Scientist: The target is an MmcQ/YjbR family DNA-binding protein from a Chloroflexota bacterium.

Target sequence: MPEFTHDPEMEPVLDNLMAGMPHVTKGKMFGYPGYKVNGKLAVGLFDVGLTAKVGAEKAQEVIGQPGVQAFEPMPGRVWKDWVHIVEDNLDDYAKHRALYEFAVQYVAENG

Starting nanobody: DVQLQASGGGSVQAGGSLRLSCVASQNLLDFTMIGWYRQVPGSQRERVALIRGGGEIYAGSVEGRFTISRDNAKNSIYLQMNNLKPEDSAVYYCRAANKDVYWGQGTQVTVSS

Modelled complex:
Amino acid sequence: MPEFTHDPEMEPVLDNLMAGMPHVTKGKMFGYPGYKVNGKLAVGLFDVGLTAKVGAEKAQEVIGQPGVQAFEPMPGRVWKDWVHIVEDNLDDYAKHRALYEFAVQYVAENG
Amino acid sequence: DVQLQASGGGSVQAGGSLRLSCVASQNLLDFTMIGWYRQVPGSQRERVALIRGGGEIYAGSVEGRFTISRDNAKNSIYLQMNNLKPEDSAVYYCRAANKDVYWGQGTQVTVSS
Repeated sequence: MPEFTHDPEMEPVLDNLMAGMPHVTKGKMFGYPGYKVNGKLAVGLFDVGLTAKVGAEKAQEVIGQPGVQAFEPMPGRVWKDWVHIVEDNLDDYAKHRALYEFAVQYVAENG
Repeated sequence: DVQLQASGGGSVQAGGSLRLSCVASQNLLDFTMIGWYRQVPGSQRERVALIRGGGEIYAGSVEGRFTISRDNAKNSIYLQMNNLKPEDSAVYYCRAANKDVYWGQGTQVTVSS
């Protein structure tokens, strides 16, 4: 697997968003920061933004909303359970707090 | 250790153009992300345009009007800004990142109506 690339400035943004979130542990996947539930990644860094594992039904529901797009880490390979969150203004990542919370709950229940 | 020197800011009337330049003190290929951010006083910095693996990404508010480019031989990053609007007024910072993030000192762009 090729390594995921991430913007290192997004780590403090992610840390702030996940502060106080119950049941998460900060960790690394392939050397990149992320937040895990029961050892499995729920929210992490990717490219210029964040990823969240919300499951295929929720992903299908929210993809296309402002700042929320399909997660395609490799060309032609969409990870159906995930969304990619990209905002131009760092303050706007807080608008997606419900998705980060949903991802934590989803991974806790479904792995 | 890494220095970024931005220039090309100034005052212009709405509809006008400016070209920003940023010279890096080392090879641009040492960085995984290079580009431009801007900041209005009292707000956080906003991404304007970046070059990274996968190509170029632009803020929605500038797409179609701004063009980022680079000249690796000159260790330089450029931002061509066309059809400028008053809301584009900000301090523009060039930025380069690998595992660390480096910022230029900024250059003021002021667009009057």

All structures and outcomes here come from computation, not from experiment.

Numbering sequentially along each chain, the first variant is R52Y/Y58K/A59W/K99L. In the binder's CDR2, Arg52 forms a salt bridge with target Asp47, Ala59 rests against target Asp88, and Tyr58 grazes it. CDR3's Lys99 brushes target Pro8. Is binding better afterward?

Colleague: No, it's predicted to be worse, so the starting design stays. The binder docks differently: Tyr52 hydrogen-bonds to target Ala70, Glu72 and His84, while Trp59 and Leu99 find other packing partners. These contacts apparently don't make up for the original arrangement.

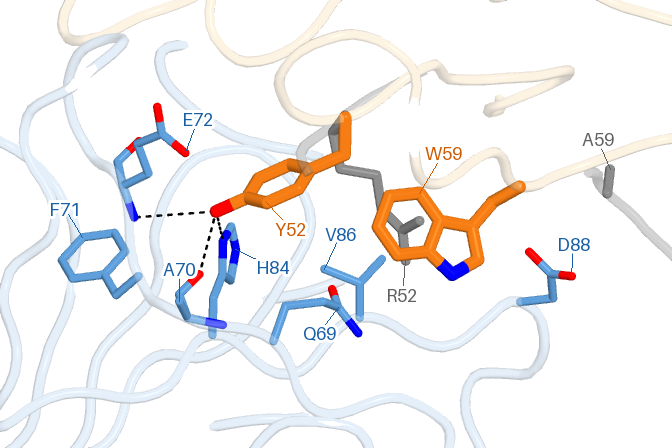
R52Y and A59W near target Gln69, Ala70, Glu72, His84 and Asp88, with the old binder laid onto the new pose, old side chains gray, new ones orange and target residues blue. Each close-up shows one of several predicted models, with close polar atoms joined by dashes; the text goes by what most predictions agree on, which may be fewer bonds.

Scientist: Any binding benefit from M33F/A59L? CDR1's Met33 lies against target Asp7, and Ala59 against target Asp88.

Colleague: Yes, a large predicted benefit, making this the running best. Phe33 spans target His6, Asp7 and Asp47, and framework Tyr37 gains a hydrogen bond to target Glu9, though two salt bridges disappear. Leu59 still meets only Asp88. The ring's broader coverage is a plausible cause, but the mutations come together.

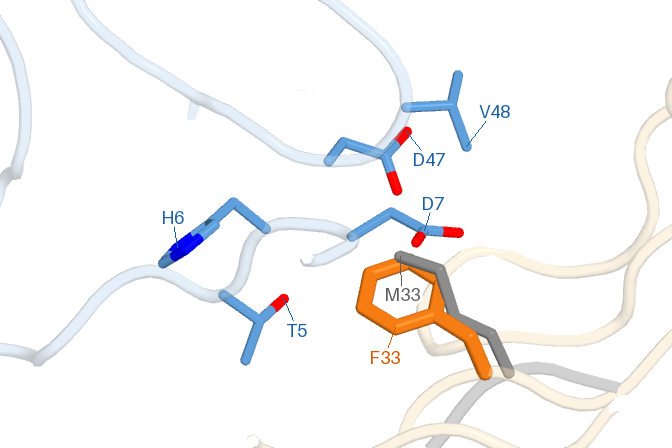
M33F beside target His6, Asp7 and Asp47.

Scientist: Would T32H/G54M/K99D/D100E hurt how this binder sticks? Thr32 touches target Thr5 and Lys99 skims target Pro8, while Gly54 and Asp100 have no lasting contact.

Colleague: No, it's expected to help, and all four carry forward. Met54 in CDR2 reaches target Phe46 and Asp47, while the other positions keep their former roles. A flexible, nonpolar chain may cover surface that glycine leaves bare, though its share isn't isolated.

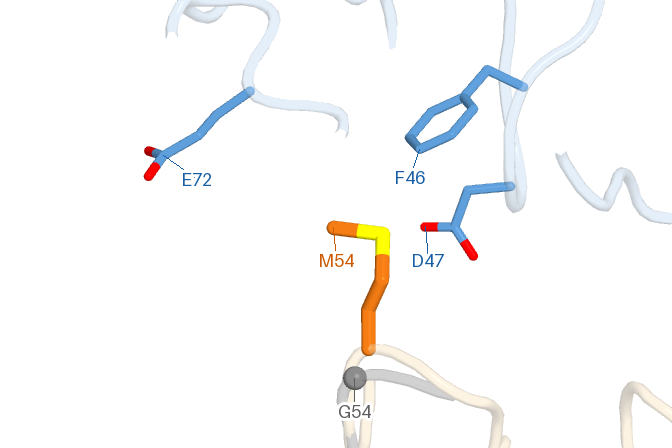
G54M beside target Phe46 and Asp47.

Scientist: True or false: R52K/I57T changes binding very little. Arg52 pairs with target Asp47, and Ile57 lightly touches target Val48 and Val86.

Colleague: False; predicted binding deteriorates sharply, and no reliable pose emerges. Lysine keeps the charge but lacks arginine's reach and forked hydrogen-bonding tip, while threonine is smaller and more polar than isoleucine. Either could matter.

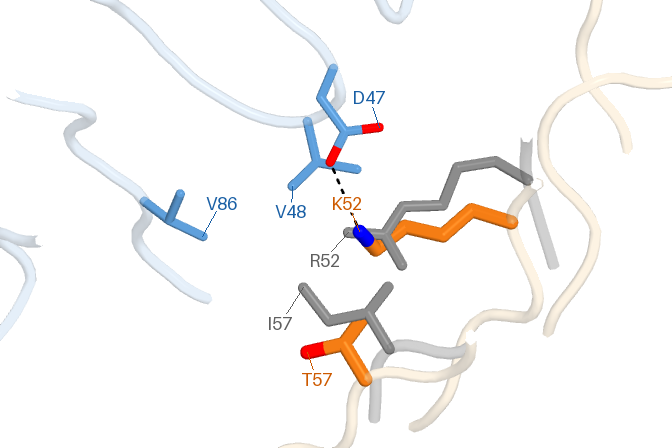
R52K and I57T with target Asp47, Val48 and Val86.

Scientist: Label Y58L/L59F as gain, loss or neutral. The binder's Leu59 sits against target Asp88, which Tyr58 only grazes.

Colleague: Loss, by prediction. Phe59 settles on target Val48 instead, and Leu58 makes no stable contact. Framework Arg47 gains bonds to the target, but perhaps not enough to offset leaving Asp88.

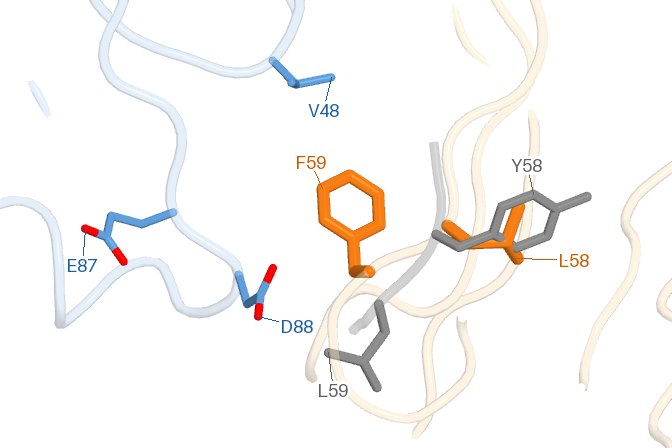
L59F and Y58L near target Val48, Glu87 and Asp88.

Scientist: Assuming L59R were built, replacing that same leucine against target Asp88, would it beat the running best?

Colleague: Most likely, yes; it's predicted to bind better and becomes the running best. Arg59 keeps the packing and adds hydrogen bonds to the target's Asp88 backbone and Asn89. Its long stem and polar tip seem suited to this acidic loop, even without a salt bridge.

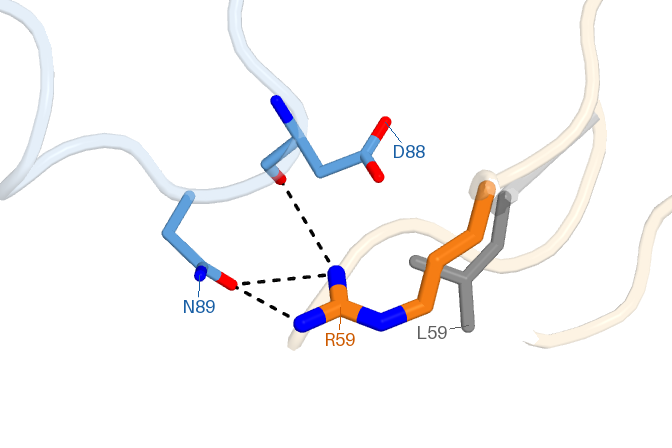
L59R beside target Asp88 and Asn89.

Scientist: Is binding better after E56I/R59A, or not? The binder's Glu56 has no regular partner, and Arg59 holds target Asp88 and Asn89.

Colleague: Not. It's computed to be much worse. Ala59 touches Asp88 without either hydrogen bond, Ile56 finds nothing, and binder Ile57 loses its packing against target Val48. Losing arginine is the likelier cause, though Ile56 could contribute.

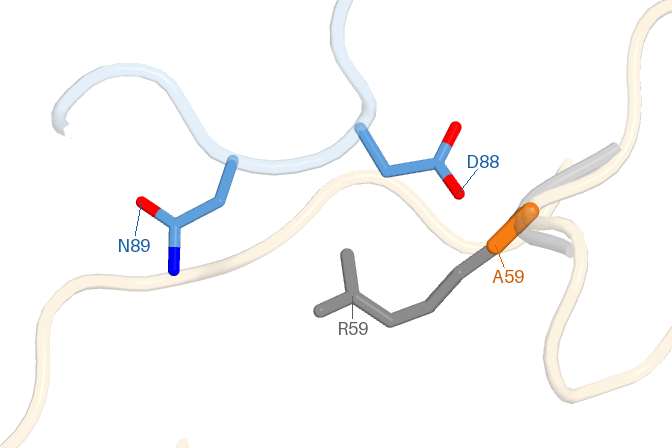
R59A beside target Asp88 and Asn89.

Scientist: Any benefit from F33M/R59A? In the running best, Phe33 covers target His6, Asp7, Asp47 and Val48, and Arg59 bonds to target Asp88 and Asn89.

Colleague: None; it's a large predicted liability. Met33 misses Val48, Ala59 forms neither hydrogen bond, and binder Tyr37 leaves target Glu9. Two of the starting design's salt bridges return, so salt bridges alone seem a poor guide here.

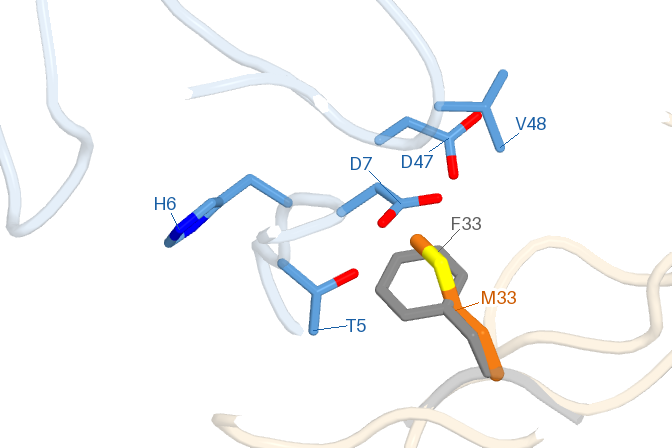
F33M beside target His6, Asp7, Asp47 and Val48.

Scientist: Would F33V alone hurt, replacing the ring that lies across that same target patch?

Colleague: Yes, it's predicted to hurt. Val33 reaches only target Asp7, and binder Ile57 and Arg59 each lose a contact, although Arg47 finds new salt bridges. Valine is nonpolar but probably too short to span the patch.

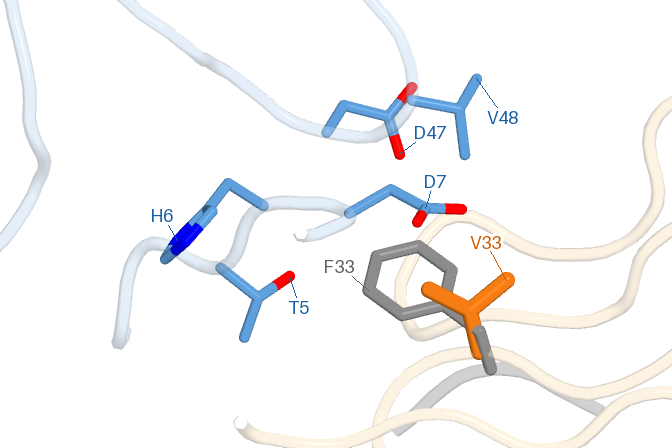
F33V beside target His6, Asp7, Asp47 and Val48.

Scientist: True or false: F33Y/I57T makes little difference to binding. Phe33 covers that patch, and Ile57 shares target Val48 with it.

Colleague: False; modelled binding falls steeply. Tyr33 keeps the ring's contacts and adds a hydrogen bond to target Asp47, but Thr57 loses Val48. That suggests nonpolar packing at 57 matters, although tyrosine's hydroxyl might also cost something by being shielded from water.

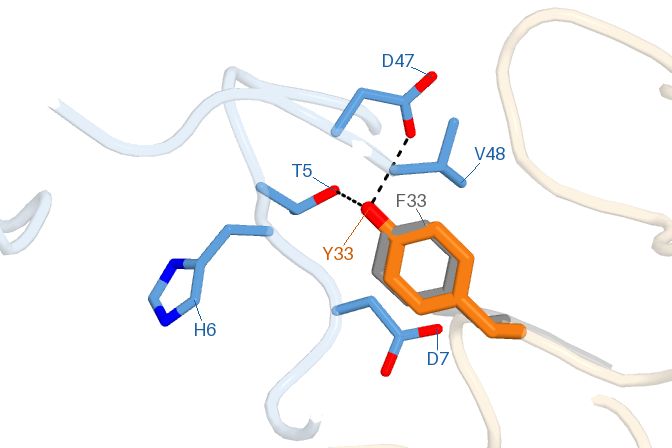
F33Y beside target His6, Asp7, Asp47 and Val48.

Scientist: Gain, loss or neutral for H32Q/M54V/R95Y/N98F? His32 touches target Thr5, and Met54 target Phe46 and Asp47. In CDR3, Arg95 forms a salt bridge with target Asp7, and Asn98 brushes target Pro8.

Colleague: A large predicted loss. Gln32 and Phe98 keep the old contacts, but Val54 falls out of touch. Tyr95 hydrogen-bonds to Asp7 and lies against target Glu9, with no charge to pair. The lost reach and lost charge are both plausible causes.

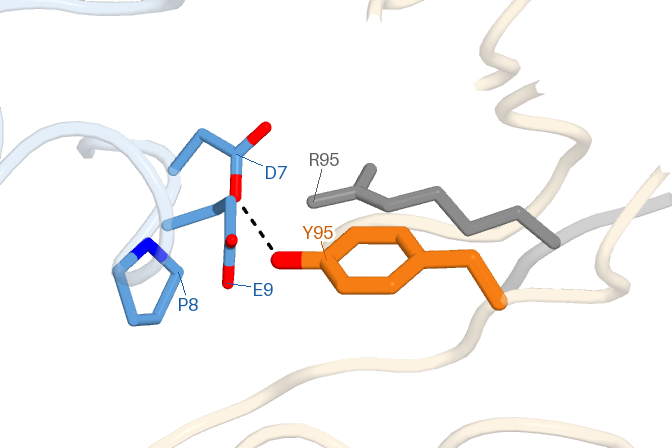
R95Y beside target Asp7, Pro8 and Glu9.

Scientist: If F33S were built, replacing the ring over target His6, Asp7, Asp47 and Val48, would it beat the running best?

Colleague: Probably not; it's expected to fall far short. Ser33 holds no lasting contact, and binder Tyr37 lets go of target Glu9. A small polar side chain presumably leaves the patch unfilled.

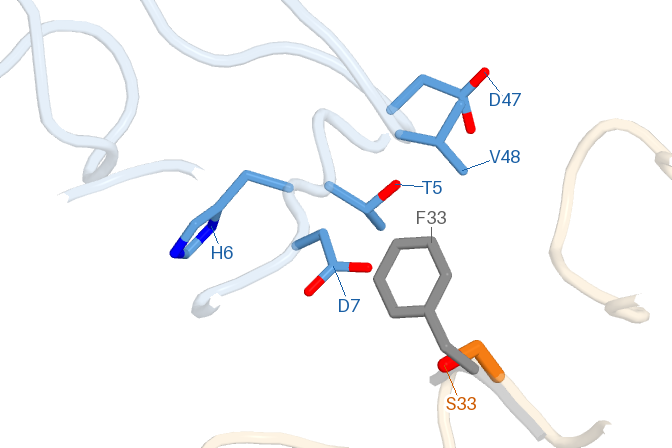
F33S near target His6, Asp7, Asp47 and Val48.

Scientist: Is binding better after R59P? That's the arginine bonded to target Asp88 and Asn89.

Colleague: No, the prediction is much worse. Pro59 touches Asp88 but can't donate hydrogen bonds. Binder Arg47 also loses the target's Glu87 backbone, and binder Ile57 loses target Val48. Arginine may steady these neighbors, or proline's rigid backbone may disturb them.

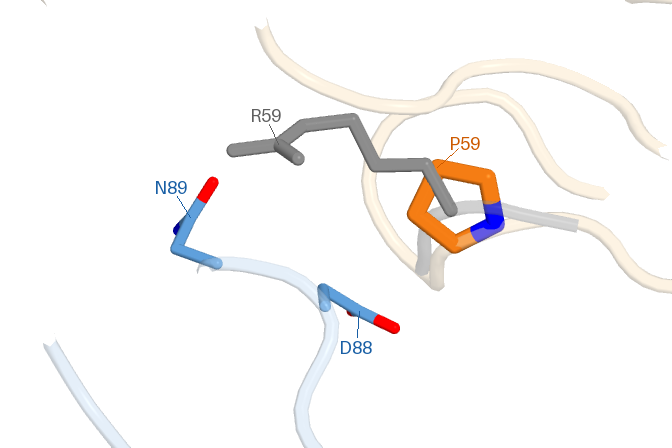
R59P beside target Asp88 and Asn89.

Scientist: Any benefit from H32E/R52W/R95S/D99R? His32 meets target Thr5, Arg52 and Arg95 pair with target Asp47 and Asp7 respectively, and Asp99 skims target Pro8.

Colleague: None. Predicted binding is far poorer, with no trustworthy pose to inspect. Removing both salt-bridging arginines and putting glutamate near an acidic surface could explain it, but the mutations can't be separated.

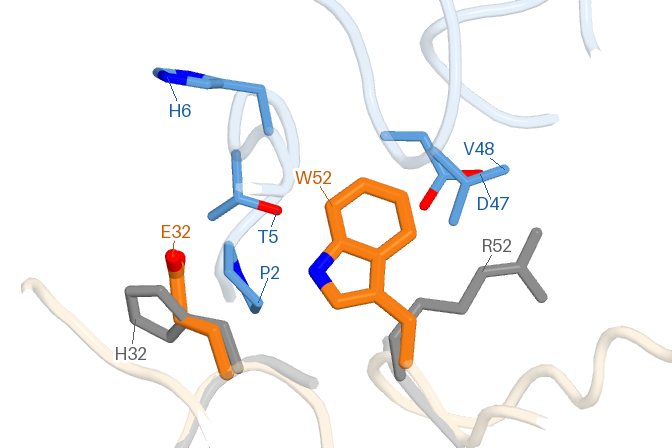
R52W and H32E near target Thr5, His6 and Asp47, with the variant laid onto the earlier design's pose.

Scientist: Would R59Q/R95K hurt? Arg59 bonds to target Asp88 and Asn89, and Arg95 to target Asp7.

Colleague: Yes, it's predicted to hurt badly. Lys95 bridges both target Asp7 and Glu9, but Gln59 merely rests on Asp88, and binder Gly60 loses its backbone hydrogen bond there. I suspect the shorter, neutral glutamine, though lysine isn't cleared.

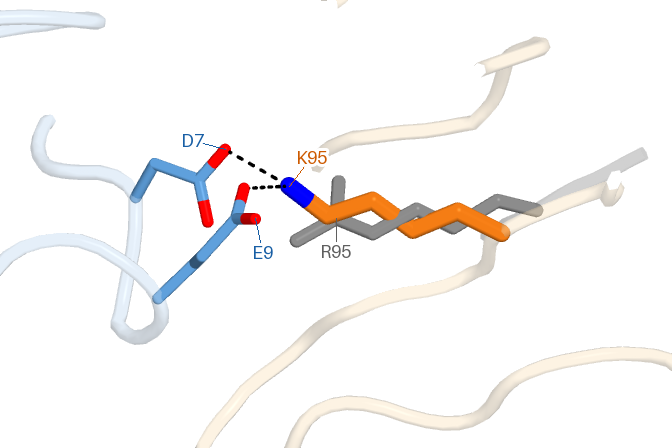
R95K beside target Asp7 and Glu9.

Scientist: True or false: F33D barely changes binding. Phe33 lies across target His6, Asp7, Asp47 and Val48.

Colleague: False; computed binding deteriorates greatly, and the pose is uncertain. Aspartate gives up the ring's surface and would probably be repelled by the two target aspartates.

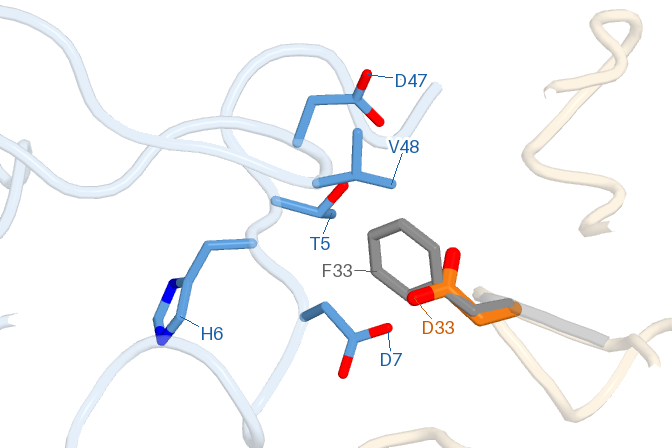
F33D near target His6, Asp7, Asp47 and Val48, with the variant laid onto the earlier design's pose.

Scientist: Which design is best overall?

Colleague: The one carrying T32H/M33F/G54M/A59R/K99D/D100E. It's predicted to bind far better than the start, with a confidently modelled interface.

Final sequence: DVQLQASGGGSVQAGGSLRLSCVASQNLLDFHFIGWYRQVPGSQRERVALIRGMGEIYRGSVEGRFTISRDNAKNSIYLQMNNLKPEDSAVYYCRAANDEVYWGQGTQVTVSS

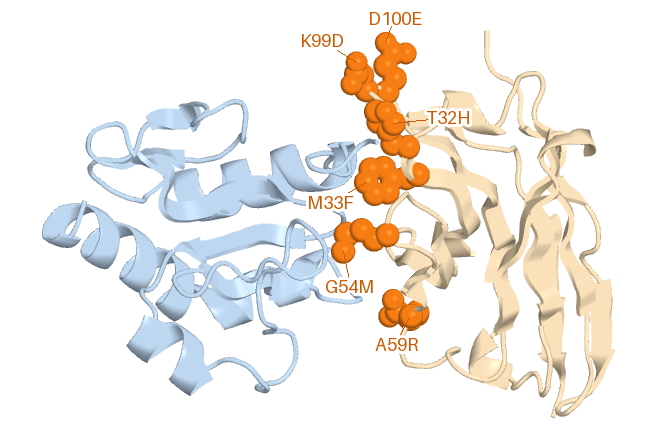
The final complex, with the target pale blue, the binder pale orange and side chains that differ from the start as orange spheres.

Scientist: So what does this target want from a binder?

Colleague: The predictions favor broad packing and well-placed arginines against its acidic loops. Single mutations support two binder positions: phenylalanine at 33, covering target His6, Asp7, Asp47 and Val48, and arginine at 59, hydrogen-bonding to the target's Asp88 backbone and Asn89.

Combined mutations give weaker support for binder Arg52 and Arg95 opposite target Asp47 and Asp7, Met54 against target Phe46, and Ile57 against target Val48. Framework Tyr37, Arg47 and Gly60 add hydrogen bonds but are never varied.

The predictions argue against small or acidic side chains at 33, giving up arginine's hydrogen bonds at 59, and trading established packing for extra polar contacts.